# Side-chain replacements in a minibinder designed against cystatin-B

The target was cystatin-B from Percomorphaceae.

Target sequence: MPLCGGLGESANADDDIQKICDSMKPHAEEKTGKSFAVFTAKTYKTQLVSGTNYFIKVHVGEEEHLHIRVYKKLQCNGGEIELTSLQENKSHHDPIVYF

Starting binder sequence: DLIREIILLIRRFVLFAQQAMRALQQGQVEDEEERQNLRRQLDDNFELTAREIVGLARRAGLSARQLRRILRRNFPPEMDYYAREIVRRLRQ

Backbone model:
């Protein structure tokens, strides 16, 4: 049974999603202790809560991907974004699931 | 209008919470890990909703009494716990 406010359908990343990823890259590097030469958003899912949770599949080289979770505050509350969680060692086949 | 935004956030949360509680109570989610994930989603949704409501209330200059009135009018009675917690956070 689908839940209202649950995780949406997968979509291909666009320039706006890539901008989110670019601003989150230093935070992902800090959390993983790695330096990423490639940090390309591939697909994402959204969850409409108060602001928006983005769950983004990010290609980081070869077959390796990350799934990152980013929260964007309501614009009328400043619209800041923050990296809230991250999963390493994903493939392009691994579906984005709630985390 | 900041107050309208608060009301929309309440209604969105209430809808999600009611659906999640029904799913958990009626056994529609049988796997224990999935049940724990749904409970975590409910908690996360409330935490984020409370953050945004408090932020909007402060920007609107609402007193705790004013916010409580809005929350009580828009939360169903069985969810009053959530409304009380949001007011407590505004006072912080």
């Amino acid at each position: 049974m689908p839940l209202c406010g649950g995780l949406g359908e997968s979509a291909n990343a666009d320039d706006d999603i890539q901008k989110i990823c670019d601003s989150m890259k230093p935070h992902a590097e800090e959390k993983t202790g790695k330096s990423f030469a490639v940090f390309t958003a591939k697909t994402y899912k959204t969850q409409l809560v108060s602001g928006t949770n983005y769950f983004i599949k990010v290609h980081v080289g070869e077959e390796e991907h990350l799934h990152i979770r980013v929260y964007k505050k309501l614009q009328c509350n400043g619209g800041e974004i923050e990296l809230t969680s991250l999963q390493e060692n994903k493939s392009h086949h691994d579906p984005i699931v709630y985390f | 209008d900041l107050i309208r935004e608060i009301i929309l956030l309440i209604r969105r949360f209430v809808l999600f919470a009611q659906q999640a509680m029904r799913a958990l109570q009626q056994g529609q989610v049988e796997d224990e890990e999935e049940r724990q994930n749904l409970r975590r989603q409910l908690d996360d949704n409330f935490e984020l909703t409370a953050r945004e409501i408090v932020g909007l209330a402060r920007r609107a200059g609402l007193s705790a009494r004013q916010l409580r009135r809005i929350l009580r009018r828009n939360f169903p009675p069985e969810m009053d716990y959530y409304a009380r917690e949001i007011v407590r956070r505004l006072r912080q």

Every structure and binding outcome below came from prediction rather than measurement.

## Trial 1: D44V and N45M

The D44V/N45M variant was predicted to engage the target less strongly than the starting design, which remained the current lead. Two polar residues in binder helix 2 became hydrophobic. Neither design could be placed reliably on the target, so contacts offered no explanation.

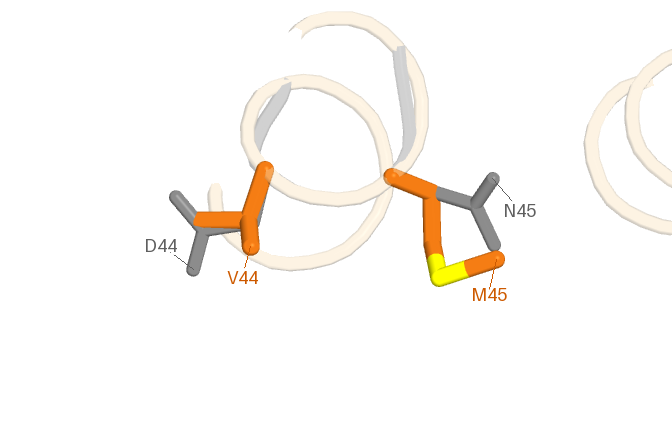
D44V and N45M, with the old binder superposed on the new pose, old side chains gray and new ones orange; target residues, blue in other close-ups, were too distant to draw. Each close-up shows one of several predicted models, with close polar atoms joined by dashes; the text follows the consensus of the predictions, so the two can differ.

## Trial 2: R12S and D44L

With R12S and D44L in place, the binder was expected to bind worse than the current lead. Helix 1 lost a positive charge and helix 2 a negative one, while the binding geometry stayed uncertain.

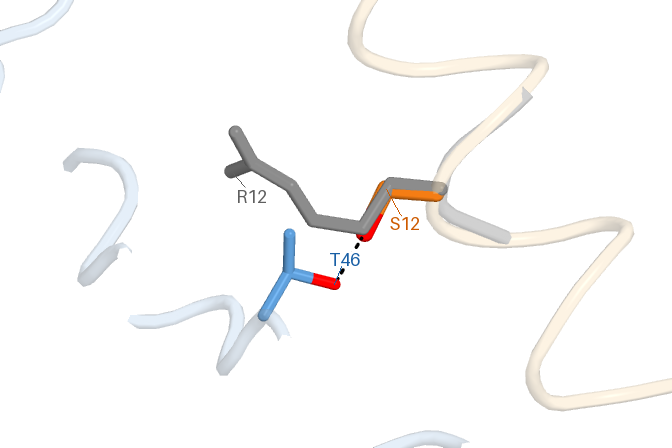
R12S near target T46, with the old binder superposed on the new pose.

## Trial 3: L9Y and R59F

The binder with L9Y and R59F was a weaker predicted hit than the current lead. Aromatic rings replaced a leucine in helix 1 and an arginine in helix 2, but no dependable contacts could be assigned.

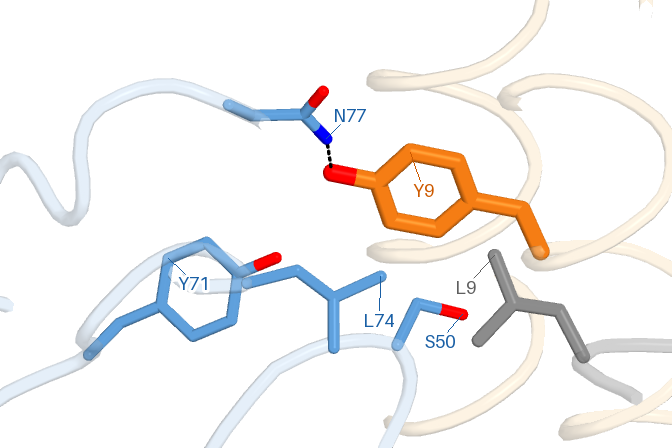
L9Y with target S50, Y71, L74 and N77.

## Trial 4: N45Q and E52D

Predicted affinity with N45Q and E52D declined from that of the current lead. Both helix 2 replacements preserved the functional group, lengthening the amide and shortening the acid by one carbon. Their target partners, if any, were unresolved.

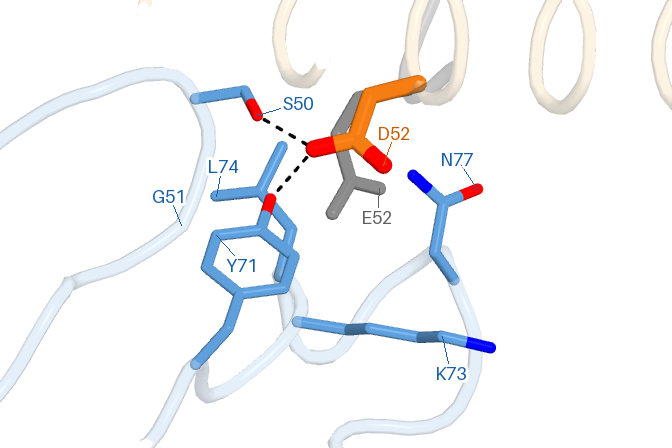
E52D with target S50, Y71, K73, L74 and N77.

## Trial 5: N45L and R59H

The computed outcome of N45L and R59H was a loss of engagement relative to the current lead. Helix 2 exchanged an amide for a hydrophobic group and a long cation for a mostly neutral ring, without yielding a trustworthy pose.

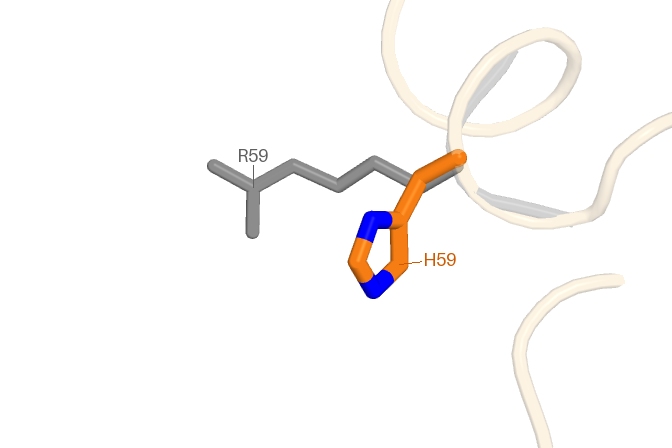
R59H, with the old binder superposed on the new pose and no target residue near enough to draw.

## Trial 6: L48T and E52Y

The L48T/E52Y variant was modelled as engaging the target less strongly than the current lead. In helix 2, leucine gave way to a smaller polar residue and glutamate to an aromatic one. The complex was too uncertain to interpret.

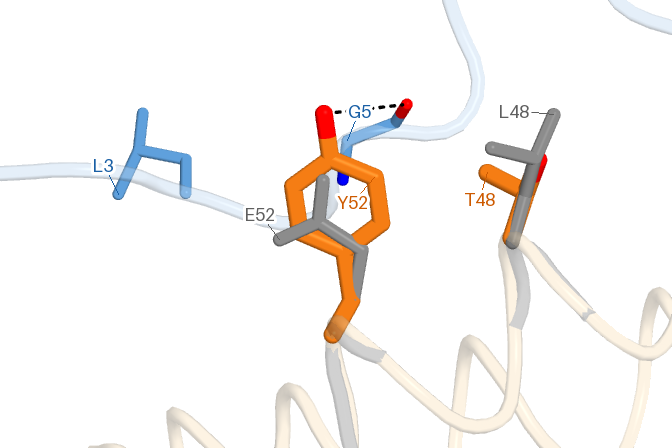
L48T and E52Y near target L3 and G5, with the old binder superposed on the new pose.

## Trial 7: R12K and T49K

With R12K and T49K in place, predicted binding was poorer than for the current lead. Helix 1 kept its charge but lost arginine's branched hydrogen-bond donor, and helix 2 gained a cation. The binder's placement remained unsettled.

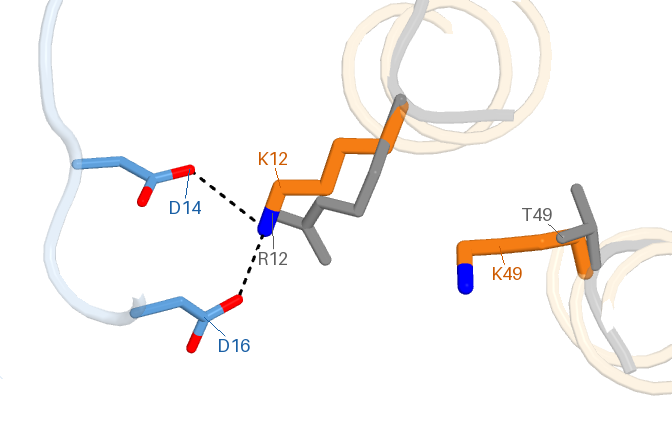
R12K and T49K near target D14 and D16, with the old binder superposed on the new pose.

## Trial 8: L15M and Q19W

The binder with L15M and Q19W was a weaker computed hit than the current lead, still the starting design. Helix 1 acquired a flexible thioether and a bulky indole, with no reliable contacts to account for the result.

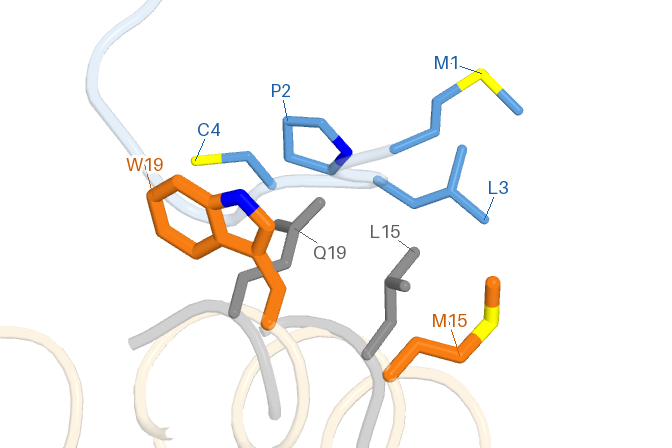
L15M and Q19W with target M1, P2, L3 and C4.

## Trial 9: A23R and E47R

Predicted affinity with A23R and E47R improved greatly over the current lead, and both replacements were carried forward. The previously uncertain complex now had a well-defined pose. In binder helix 1, R23 hydrogen-bonded to the backbone of target M1 and lay against target L3, contacts suited to arginine's polar tip and long aliphatic stem.

In helix 2, R47 sat near target R69, a pairing of like charges that did not explain the gain. R23 therefore seemed the likelier contributor, although neither replacement was tested alone.

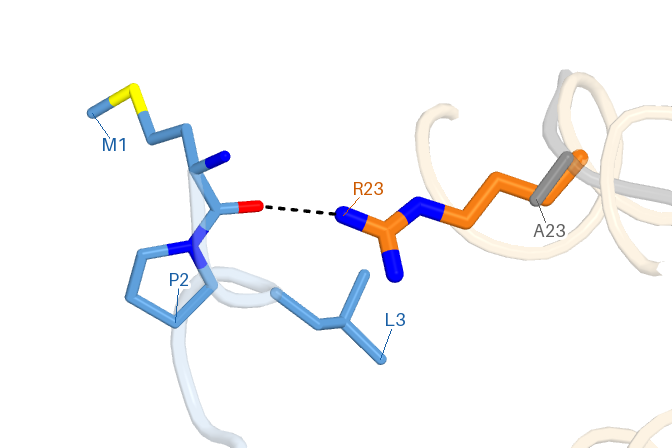
A23R with target M1, P2 and L3.

## Trial 10: M21R and L56I

The computed outcome of M21R and L56I was better engagement than the current lead, and both were retained. Binder position 21, in helix 1, made no persistent target contact before or after. In helix 2, L56 had rested against target C76 and N77; I56 kept the C76 contact and hydrogen-bonded to N77 through its own backbone. The altered branching may have adjusted the fit to this target loop, but the two effects were not separated.

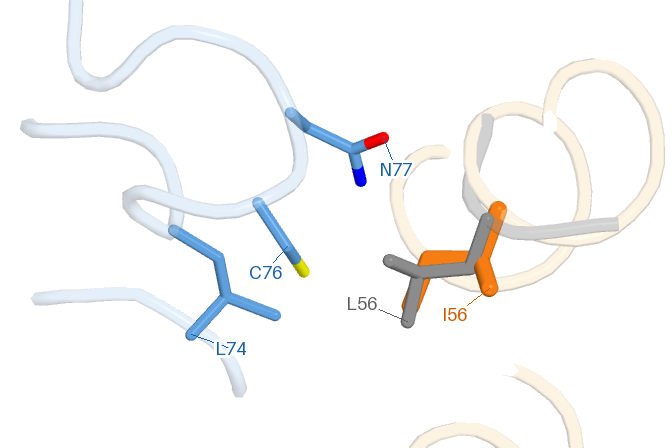
L56I with target L74, C76 and N77.

## Trial 11: F16V and Q19H

The F16V/Q19H variant was predicted to engage the target far less strongly than the current lead. In binder helix 1, F16 had covered target L3 and G5, whereas the smaller valine met target C4. Binder Q19 had hydrogen-bonded to the C4 backbone, whereas histidine leaned on target L3.

Binder L15 also lost contact with target C4, and binder R23 with target M1 and L3. The pair apparently disturbed the fit along the target's N-terminal segment.

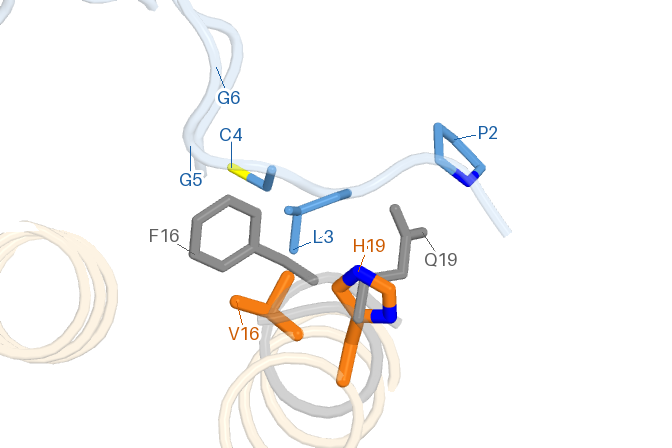
F16V and Q19H with target P2, L3, C4, G5 and G6.

## Trial 12: N45V and R51H

With N45V and R51H in place, both in helix 2, the binder was expected to bind far worse than the current lead. Valine preserved the asparagine's packing against target V49. Binder R51 had formed a salt bridge with target E82 despite lying near positively charged target K73; histidine only grazed K73. Losing the bridge plausibly outweighed any relief of repulsion, though N45V may also have contributed.

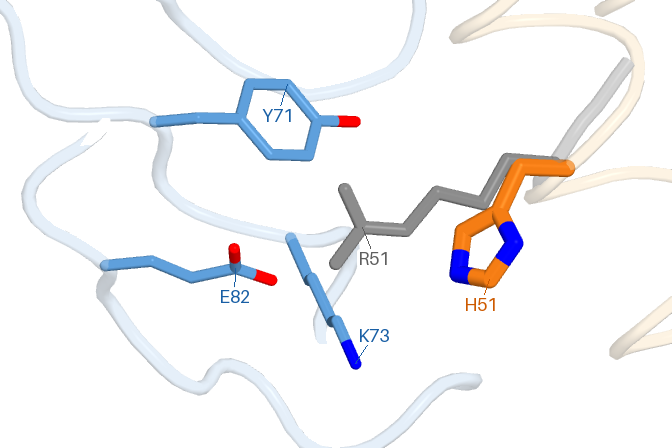
R51H with target Y71, K73 and E82.

## Trial 13: L9F and Q19N

The binder with L9F and Q19N was a far weaker predicted hit than the current lead. In helix 1, L9 had nestled against target S50 and L74, and Q19 had hydrogen-bonded to the target C4 backbone. The variant could not be placed reliably. Phenylalanine may have been too bulky, or asparagine too short.

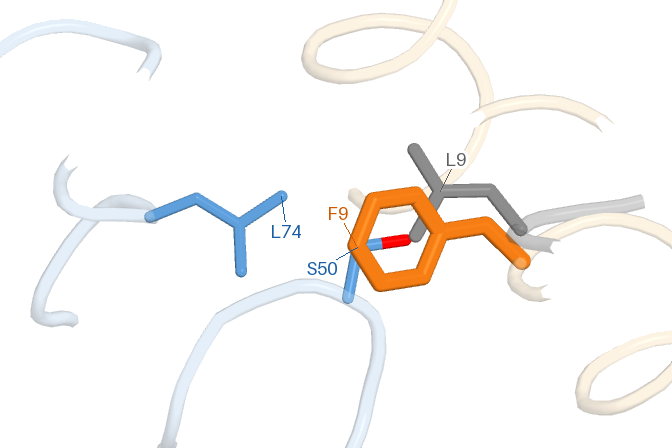
L9F with target S50 and L74.

## Trial 14: R51N and E52Y

Predicted affinity with R51N and E52Y fell far below that of the current lead. In binder helix 2, R51 had paired with target E82. Neighbouring E52 had packed against target S50, K73 and L74 and hydrogen-bonded to target Y71, N77 and the L74 backbone. No dependable pose remained. Asparagine cannot form a salt bridge, and tyrosine probably could not reproduce glutamate's polar network.

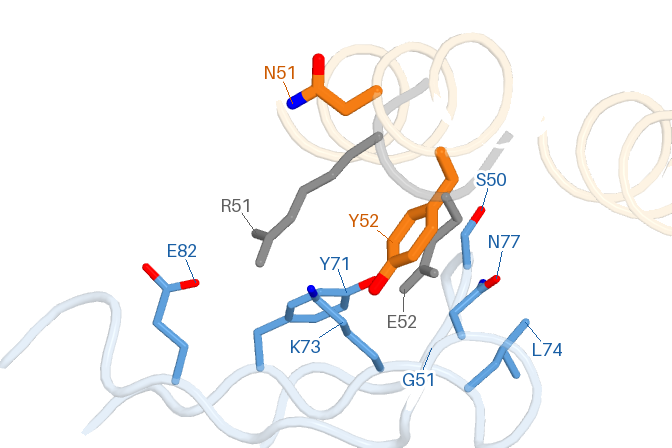
R51N and E52Y with target S50, Y71, K73, L74, N77 and E82.

## Trial 15: R12M and F16R

The computed outcome of R12M and F16R was a large loss of engagement relative to the current lead. In binder helix 1, R12 had hydrogen-bonded to the backbone of target V49 and S50; methionine, lacking side-chain donors, made no lasting contact. Binder R16 gave up phenylalanine's packing on target L3 and G5, instead touching target C4 and V49 and hydrogen-bonding to the target backbone at L48 and V49.

Binder T49 gained hydrogen bonds to target S50, while binder L48 lost its own. Binder L15 left target C4, and binder R23 lost its bond to target M1. The new contacts apparently did not compensate.

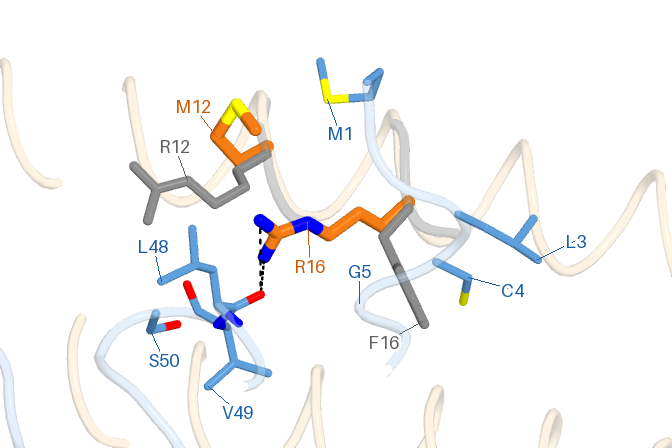
R12M and F16R with target L3, C4, G5, L48, V49 and S50.

## Trial 16: L8R and R40A

The L8R/R40A variant was predicted to engage the target more strongly than the current lead, and both replacements were kept. In binder helix 1, L8 had no consistent target contact, and arginine merely brushed target L74. In helix 2, position 40 skimmed target Y98 both before and after. These marginal contacts did not explain the improvement.

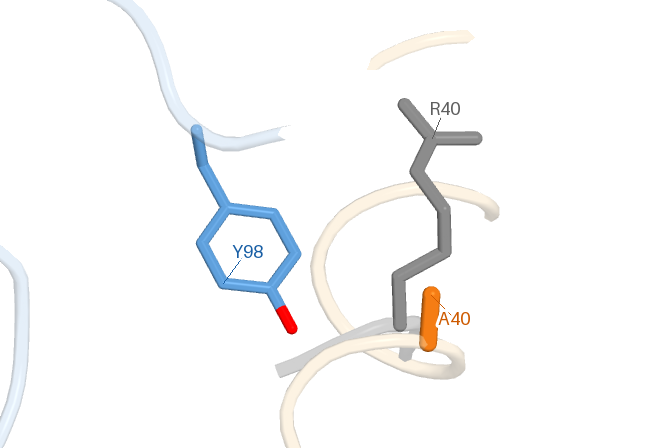
R40A with target Y98.

## Final design and predicted preferences

The best design carried L8R, M21R, A23R, R40A, E47R and L56I. It had a confidently modelled interface and was predicted to bind far better than the starting design.

Final binder sequence: DLIREIIRLIRRFVLFAQQARRRLQQGQVEDEEERQNLRAQLDDNFRLTAREIVGIARRAGLSARQLRRILRRNFPPEMDYYAREIVRRLRQ

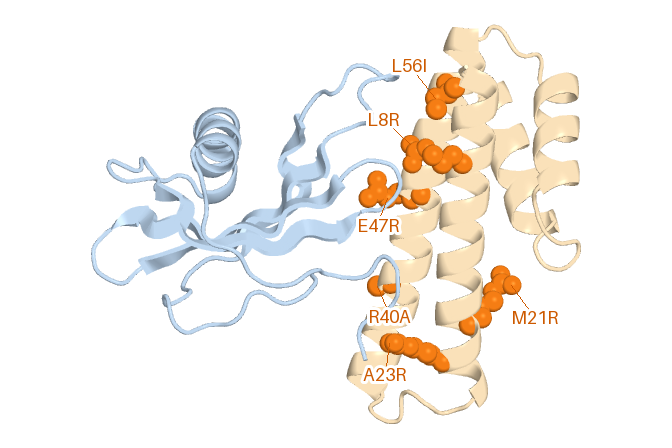
The final complex, with the target pale blue, the binder pale orange and side chains differing from the start as orange spheres.

Along the target's N-terminal segment, the predictions favored hydrophobic packing from binder L15 and F16, with long donors at Q19 and R23 reaching the target backbone. Around target V49 and S50, they favored aliphatic L9 and L48 and a hydrogen-bonding R12 on the binder.

Helix 2 of the favored binder supplied salt bridges from D44 to target R69 and from R51 to target E82, with E52 anchoring a polar network. Binder I56 and R59 met target C76 and N77, while binder N37 and Q41 rested on target Y98.

Although replacements were tested only in pairs, the predictions disfavored variants with aromatics at binder positions 9 or 52, a shorter acid at 52, hydrophobic residues at 44 or 45, or substitutes for R12, F16, Q19, R51 or R59.